# Replacements in a minibinder against a putative viral methyltransferase

The target is a putative methyltransferase from a viral metagenome.

Target sequence: MRIAFDLGACVGLKTEKYSKEYGLVVAVEPVIENYTELIKKIIDERLYNVVPVLGAVDGKTKRGEIFVDEDPIGHSLYKKKRFTKNTQKRPVMVFSWDDLVRFVGVDHVDFAKVDIEGSEVNMFEEMTKCFPSEVIVEEHSRNGLTTEKDVRKVLKDKGYDVAKEMPERHMISAKRNGQ

Starting binder sequence: EEEDEEESAKEFREFLKELKEKAKDGDVDEFLEFFKEKLLKFQASGSFPALFFALFDPRFLKFLIELLQ

Structure prediction before any mutation:
């Protein structure tokens, strides 16, 4: 069975696409408003191969706080220069990749879409198991967060062959041989 | 310690009971709005971590779907 992770799933637009391509999709979203919209999409579109997870992803599992902004794209575990005045801090569960995989109970991952607003490098640095065979990682240098160079480096350090060309703006594609 | 665990279990059971009662109305949008409000309340109250691990259970999604049929 082919397994995909959608990290930073938001309201499930990519999740819906992946649900038609993979046997199982694990969709991870830390913002409750987005998470409930994701569940609505699962129900409305009958995406019963999707496992929705309410949480954030970073390097280590912990009870943390997330900054949630009035702007729908404005949440992060880290302060950003672009937050509006109505940014709030909320308690959130933060998972390492290794713990997330263990809690979900999968033994392999074929694909991961990673859009976690500056936590990308930390997550890969601490990753030790179930390395996704293919990843697409969104970089967030515009927000004063992790850069394209930082993402490419950590992926290479973890054994990924990183594509020279981006499939889309701000997105880095990489593949890992290593079963 | 024992009191905290028992209180969390009671709180979770009450949460499930409220979800079940709300699902009887049969309106998915109203149910999800109620669900969102309860999650926000649990997040603010500090009970969120215990509830959060319960949401990892694949039987929970099945439970929600069956409630809304």
């Amino acid at each position: 069975m082919r397994i995909a992770f959608d990290l930073g799933a938001c309201v499930g637009l990519k999740t819906e696409k992946y649900s038609k391509e993979y046997g199982l999709v694990v969709a991870v979203e830390p913002v409750i408003e987005n998470y409930t919209e994701l569940i609505k999409k699962i129900i409305d579109e009958r995406l019963y191969n999707v496992v929705p997870v309410l949480g954030a992803v970073d390097g280590k599992t912990k009870r943390g706080e997330i900054f949630v902004d009035e702007d729908p794209i404005g949440h992060s575990l880290y302060k950003k220069k672009r937050f509006t005045k109505n940014t709030q801090k909320r308690p959130v569960m933060v998972f390492s990749w290794d713990d997330l995989v263990r809690f979900v109970g999968v033994d392999h991952v074929d694909f991961a879409k990673v859009d976690i607003e500056g936590s990308e490098v930390n997550m890969f640095e601490e990753m030790t198991k179930c390395f996704p065979s293919e990843v697409i990682v969104e970089e967030h240098s515009r927000n004063g967060l992790t850069t394209e160079k930082d993402v490419r480096k950590v992926l290479k350090d973890k054994g990924y062959d990183v594509a020279k060309e981006m499939p889309e703006r701000h997105m880095i594609s990489a593949k890992r041989n290593g079963q | 310690e024992e009191e905290d665990e028992e209180e969390s279990a009671k709180e979770f059971r009450e949460f499930l009971k409220e979800l079940k009662e709300k699902a009887k109305d049969g309106d998915v949008d109203e149910f999800l709005e109620f669900f969102k409000e309860k999650l926000l309340k649990f997040q603010a109250s500090g009970s969120f971590p215990a509830l959060f691990f319960a949401l990892f259970d694949p039987r929970f999604l099945k439970f929600l779907i069956e409630l809304l049929q």

All structures and outcomes here were predicted by computation, not measured, and real binding may differ.

## Trial 1: F to H at position 52

Replacing F with H at binder position 52 appeared beneficial to predicted binding. In helix 3, F52 had rested against target L54 and M93. H52 kept that packing, reached target V92 and hydrogen-bonded to the M93 backbone. A ring with polar nitrogens probably suited this spot, where greasy side chains lie beside accessible backbone. The variant became the parent, the best design so far and the base for further replacements.

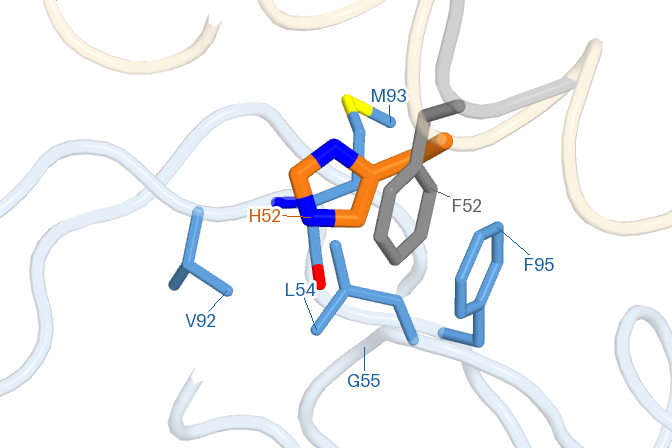
F to H at position 52 near target L54, V92 and M93, with the old side chain gray, the new one orange and target residues blue. In every panel, a dashed line is a polar contact in that particular model; the discussion ignores those that don't recur across predictions.

## Trial 2: L to R at position 55, F to L at 56, I to F at 65

When these replacements were introduced, the model predicted looser binding. The binder shifted: position 55 left target Y35 and L54 for V51, F103 and a hydrogen bond to the V104 backbone, while position 65 moved from target Y48 to I43. F56 had covered target V53, F95, L100, F103 and V104, whereas L56 made only a backbone hydrogen bond with target P52. Losing that hydrophobic cover may have hurt, though no replacement was tested alone. The parent stayed.

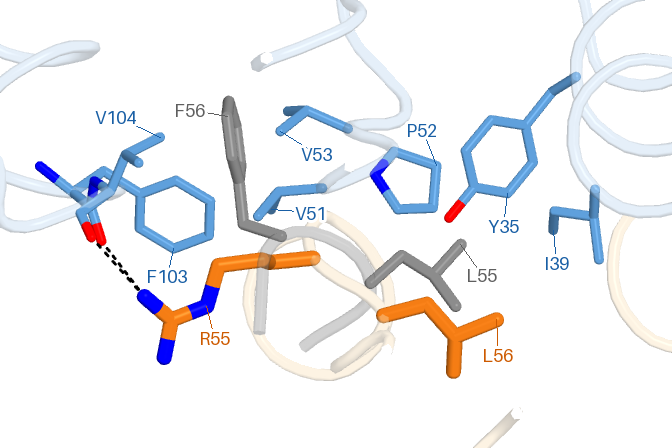
Replacements at 55 and 56 near target Y35, V51, V53 and F103, with the old binder laid onto the new pose.

## Trial 3: K to R at position 36, L to H at 40, L to Y at 61

In a word, the prediction for this combination was worse. R36 kept its packing on target E33 and T36, adding a hydrogen bond to T36 and a salt bridge with E37. H40 stayed on target I32 and hydrogen-bonded to E33, and Y61 stayed on target P52. Meanwhile, binder F48 lost target R63 and P91. The new polar bonds may not have repaid the cost of shedding water, and the set was dropped.

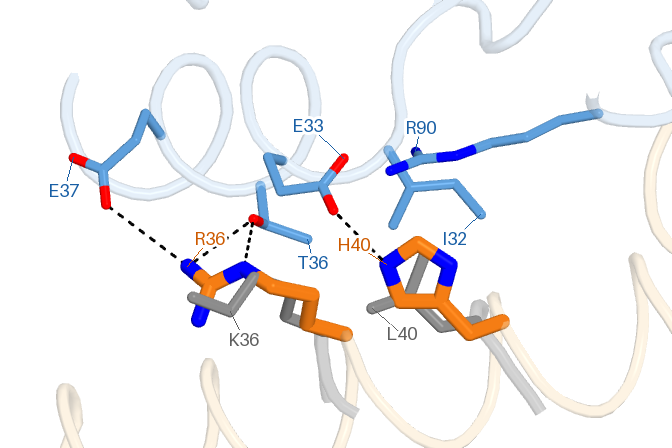
Replacements at 36 and 40 beside target I32, E33, T36 and E37.

## Trial 4: A to P at position 50

In the variant with A to P at position 50, predicted recognition of the target was poorer than in the parent. Neither residue held a steady target contact, but binder F48 lost target R63, and H52 lost target L54 and V92. Proline restricts the backbone and may have nudged these neighbors in helix 3. A50 was kept.

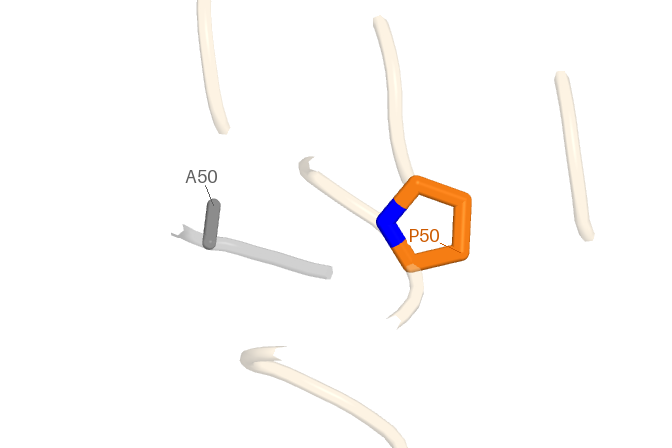
A to P at position 50, with the old binder laid onto the new pose and no target residue close enough to draw.

## Trial 5: S to F at position 8, G to D at 46, F to V at 48

Together, these replacements boosted predicted affinity. Position 8, in helix 1, had no steady target contact before or after. In the loop before helix 3, D46 formed a salt bridge with target R63, where glycine had offered no side chain. The smaller V48 kept target P91 and V92 but gave up R63 and M93. An acid may have been a better partner for R63 than an aromatic ring, although the credit could not be divided. All three entered the parent.

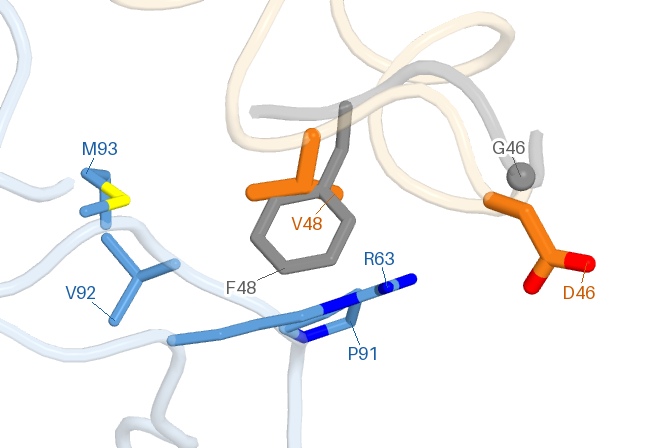
Replacements at 46 and 48 beside target R63, P91, V92 and M93.

## Trial 6: L to F at position 32

Replacing L with F at position 32 appeared highly beneficial to predicted binding. From helix 2, L32 had touched only target K40, while F32 spread across T36, I39 and K40. The broad ring probably covered the nonpolar parts of this target helix more fully. Elsewhere, binder L61 gained target I42, and the H52 hydrogen bond moved from the backbone of target M93 to that of L54. This variant became the parent.

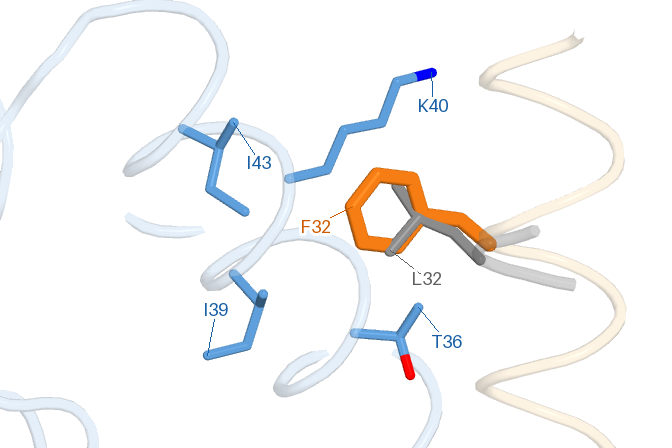
L to F at position 32 against target T36, I39, K40 and I43.

## Trial 7: F to I at position 32

With F to I at position 32, the model predicted looser binding. The isoleucine held target T36 and K40 but missed I39. Binder L61 lost target I42, and the H52 hydrogen bond returned to target M93. Since both leucine and isoleucine fell short, the position seemed to need the ring's reach as well as its hydrophobicity. F32 stayed.

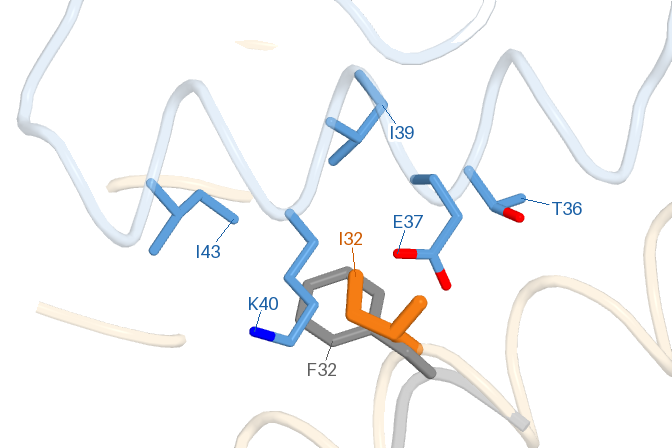
F to I at position 32 against target T36, I39 and K40.

## Trial 8: L to K at position 51

The short verdict on L to K at position 51 was much worse predicted binding. Neither side chain steadily touched the target, yet binder F32 lost target T36, F35 lost target Y35, and V48 lost target P91. The leucine may have supported the packing of helix 3 within the binder, a role poorly suited to a charged lysine. L51 was retained.

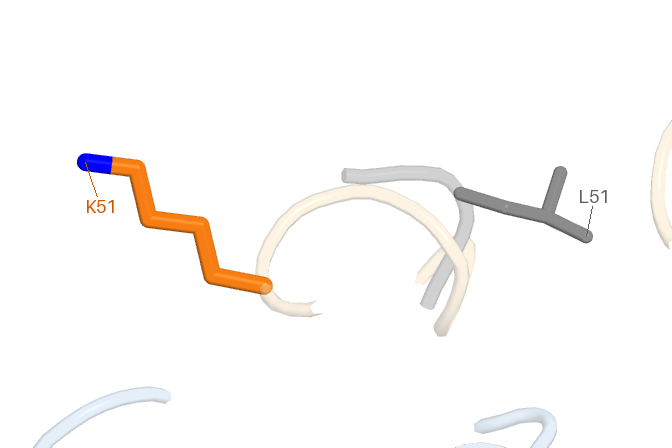
L to K at position 51, with the old binder laid onto the new pose and no target residue within drawing range.

## Trial 9: K to R at position 36, H to L at 52, L to I at 55

In this variant, predicted recognition was poorer than in the parent. R36 and I55 kept their predecessors' partners. L52 lay against target M93, F95 and F103, but gave up L54 and V92 and had no side-chain group to hydrogen-bond with the target backbone. That fitted the earlier preference for histidine, without isolating it as the cause. The parent was unchanged.

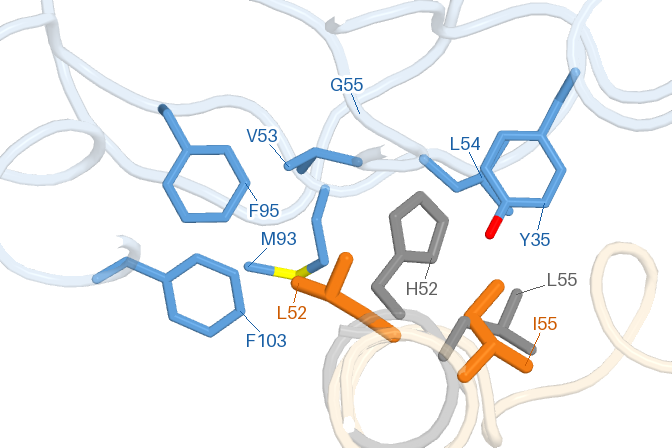
Replacements at 52 and 55 near target Y35, L54, M93, F95 and F103.

## Trial 10: L to S at position 40, L to K at 64, I to F at 65

These replacements severely compromised predicted affinity. In the parent, L40 had lain on target I32, L64 had grazed target I39 and I43, and I65 had met target I43 and Y48. The variant could not be placed reliably on the target, so its contacts were unknown. Making two hydrophobic positions polar may have weakened the interface or the binder's fold. The set was discarded.

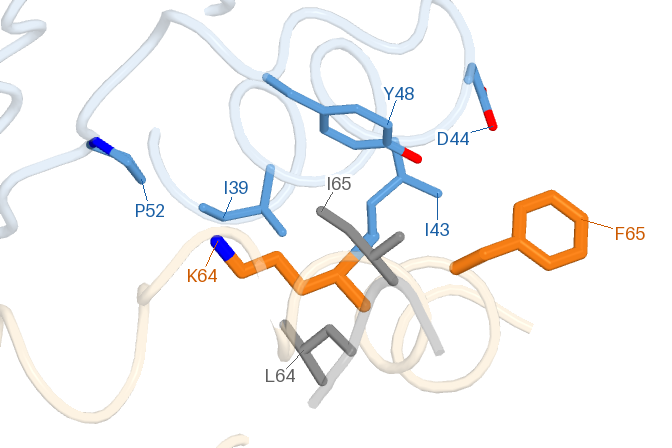
Replacements at 64 and 65 with target I39, I43 and Y48.

## Trial 11: V to F at position 48, L to A at 51, I to S at 65

This combination appeared highly detrimental to predicted binding. Position 48 traded target P91 and V92 for L54, and the small, polar S65 kept target Y48 but lost I43. A51, like L51, had no steady target contact. A second large setback involving L51 fitted a structural role for that leucine, though the other replacements could have contributed. None was kept.

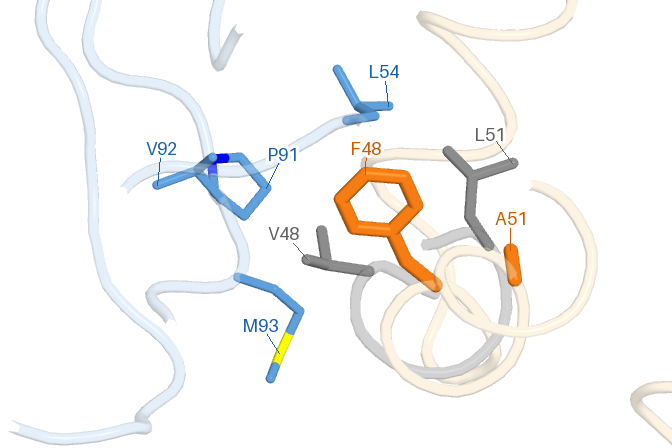
Replacements at 48 and 51 with target L54, P91, V92 and M93.

## Trial 12: F to Y at position 53, L to M at 55, L to R at 68

Introducing these replacements gave looser predicted binding. Y53 kept target F103 but lost F95, M55 kept target L54 but lost Y35, and R68 stayed on target I43. Binder F32 also exchanged target I39 for I43. Thinner packing against the target's aromatic rings was a plausible cause, as was a charge beside target I43. The parent stood.

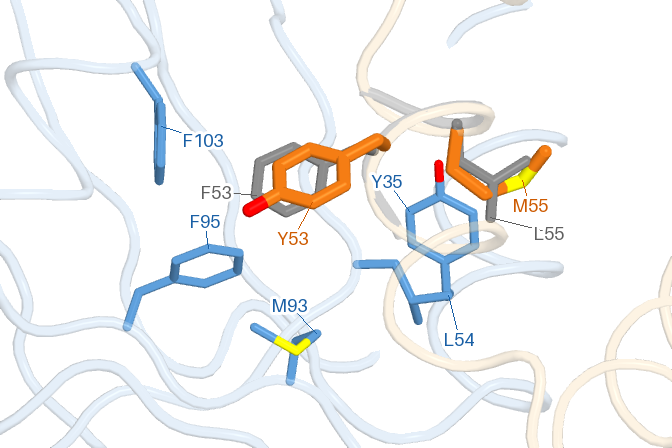
Replacements at 53 and 55 near target Y35, L54, F95 and F103.

## Trial 13: F to W at position 35

Summed up in a word, F to W at position 35 was predicted to be worse. W35 preserved the packing on target Y35 and T36, reached I39 and hydrogen-bonded to T36. However, binder D29 lost its salt bridge with target K40, and L61 lost target I42. The bulkier ring may have gained locally at the expense of the wider fit. F35 remained.

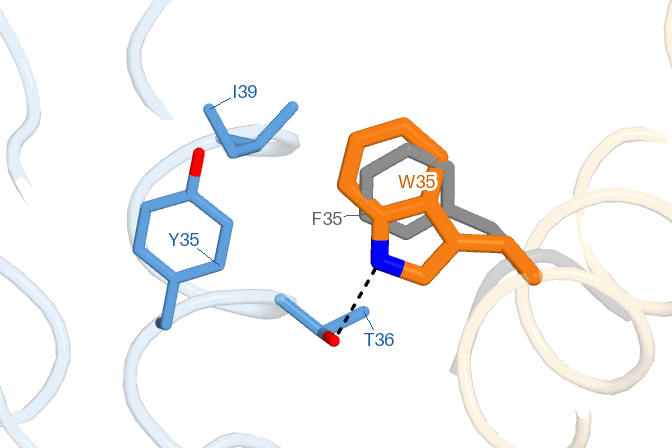
F to W at position 35 beside target Y35, T36 and I39.

## Trial 14: F to A at position 15

With F to A at position 15, predicted recognition was about equal to the parent's. This helix 1 position had no steady target contact with either residue. Gains elsewhere, such as binder F56 on target F95 and L100, may have offset losses such as binder F32 on target T36. The parent kept F15.

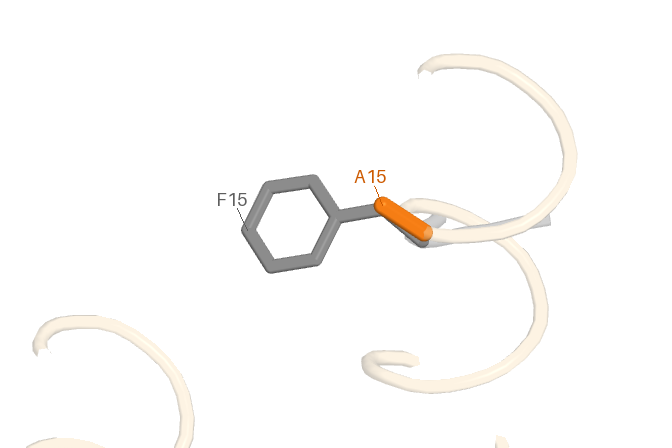
F to A at position 15, with no target residue near enough to draw.

## Trial 15: A to P at position 50

On the current parent, A to P at position 50 spared predicted affinity. P50 again made no steady target contact, and this time the surrounding contacts held. The parent now carried D46 and V48 nearby, among other changes, so the earlier penalty may have depended on context. With no gain, A50 stayed.

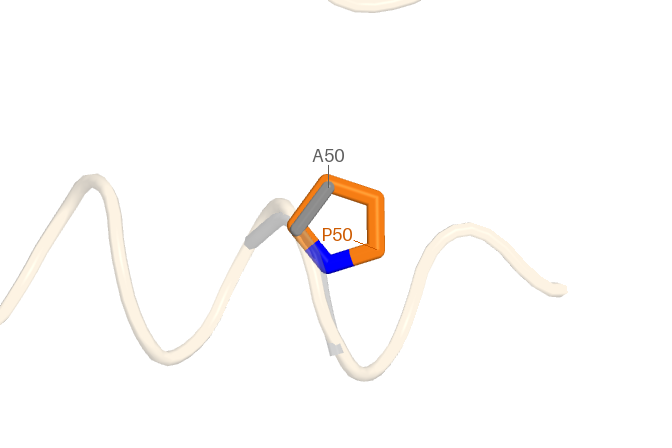
A to P at position 50, with no target residue in drawing range.

## Trial 16: I to K at position 65

Replacing I with K at position 65 appeared inconsequential for predicted binding. In helix 4, K65 lost target I43 but kept Y48, and binder H52 gained a hydrogen bond to the target M93 backbone. Lysine's long carbon chain could probably lie against the tyrosine while its charge stayed in water. The parent retained I65.

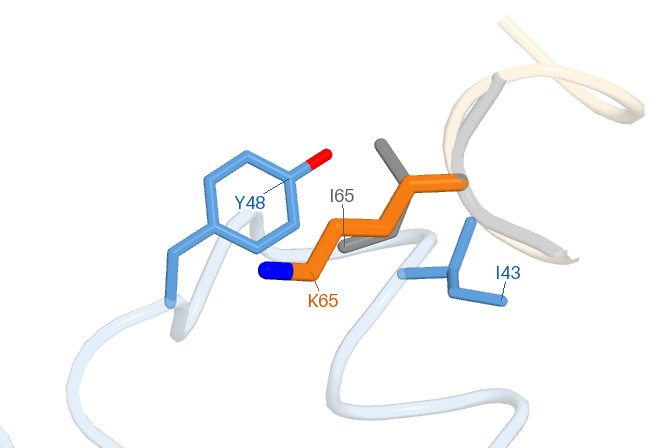
I to K at position 65 beside target I43 and Y48.

## Trial 17: P to E at position 49, L to K at 55, I to H at 65

When these replacements were introduced, the model predicted far looser binding. The binder moved, and E49 lacked the contacts P49 had made with target R63 and M93. K55 left target Y35 and L54 for V51 and F103, hydrogen-bonding to the F103 backbone. H65 hydrogen-bonded to target R46 and the I43 backbone, but the binder's D29 salt bridge and H52 bond to target L54 disappeared. As in trial 2, a positive charge at 55 accompanied a shifted pose, perhaps because it suited the hydrophobic site poorly. The set was dropped.

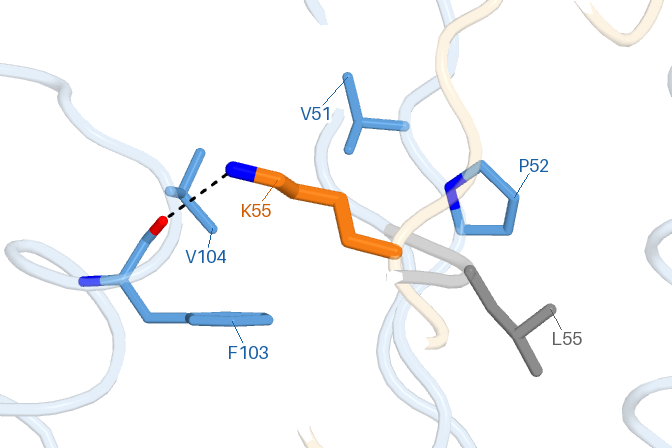
L to K at position 55 near target V51, F103 and V104, with the old binder laid onto the new pose.

## The final design and what the target favors

The best design came from trial 6 and carried S to F at position 8, L to F at 32, G to D at 46, F to V at 48 and F to H at 52. Its predicted binding was far better than the starting binder's, and its interface was modelled with confidence.

Final binder sequence: EEEDEEEFAKEFREFLKELKEKAKDGDVDEFFEFFKEKLLKFQASDSVPALHFALFDPRFLKFLIELLQ

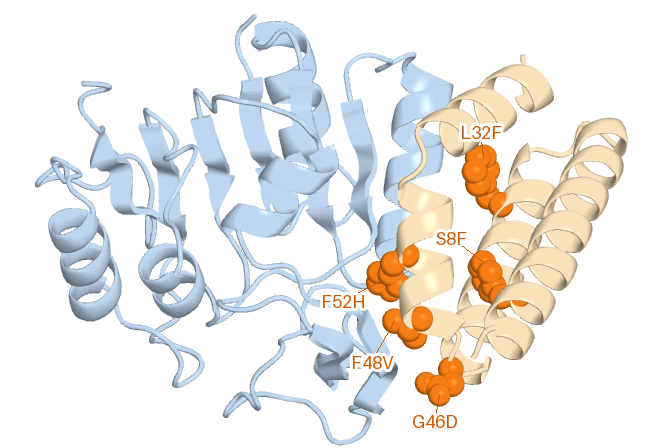
The final complex, with the target pale blue, the binder pale orange and side chains that differ from the start as orange spheres.

The predictions favored a largely hydrophobic face with a few well-placed polar groups. The clearest preferences were phenylalanine at binder position 32, spanning target T36, I39 and K40, and histidine at 52, combining packing with a hydrogen bond to the target backbone. Binder F35, L39 and L40 covered the target helix around I32 and Y35, while F53, L55 and F56 covered target V53, L54, F95 and F103. Binder L61, I65 and L68 extended the packing around target I43, although position 65 tolerated lysine.

Among the polar contacts, binder D29 paired with target K40, and Q43 bonded to the target P91 backbone. An acid at binder position 46, facing target R63, was favored together with valine at 48, but was never tested alone.

The predictions argued against leucine or isoleucine at 32, tryptophan at 35 and lysine at 51, where the leucine mattered without steadily touching the target. Less certainly, they argued against a positive charge at 55 and loss of the ring at 56. Extra hydrogen bonds were no guarantee of better predicted binding when the existing fit was disturbed.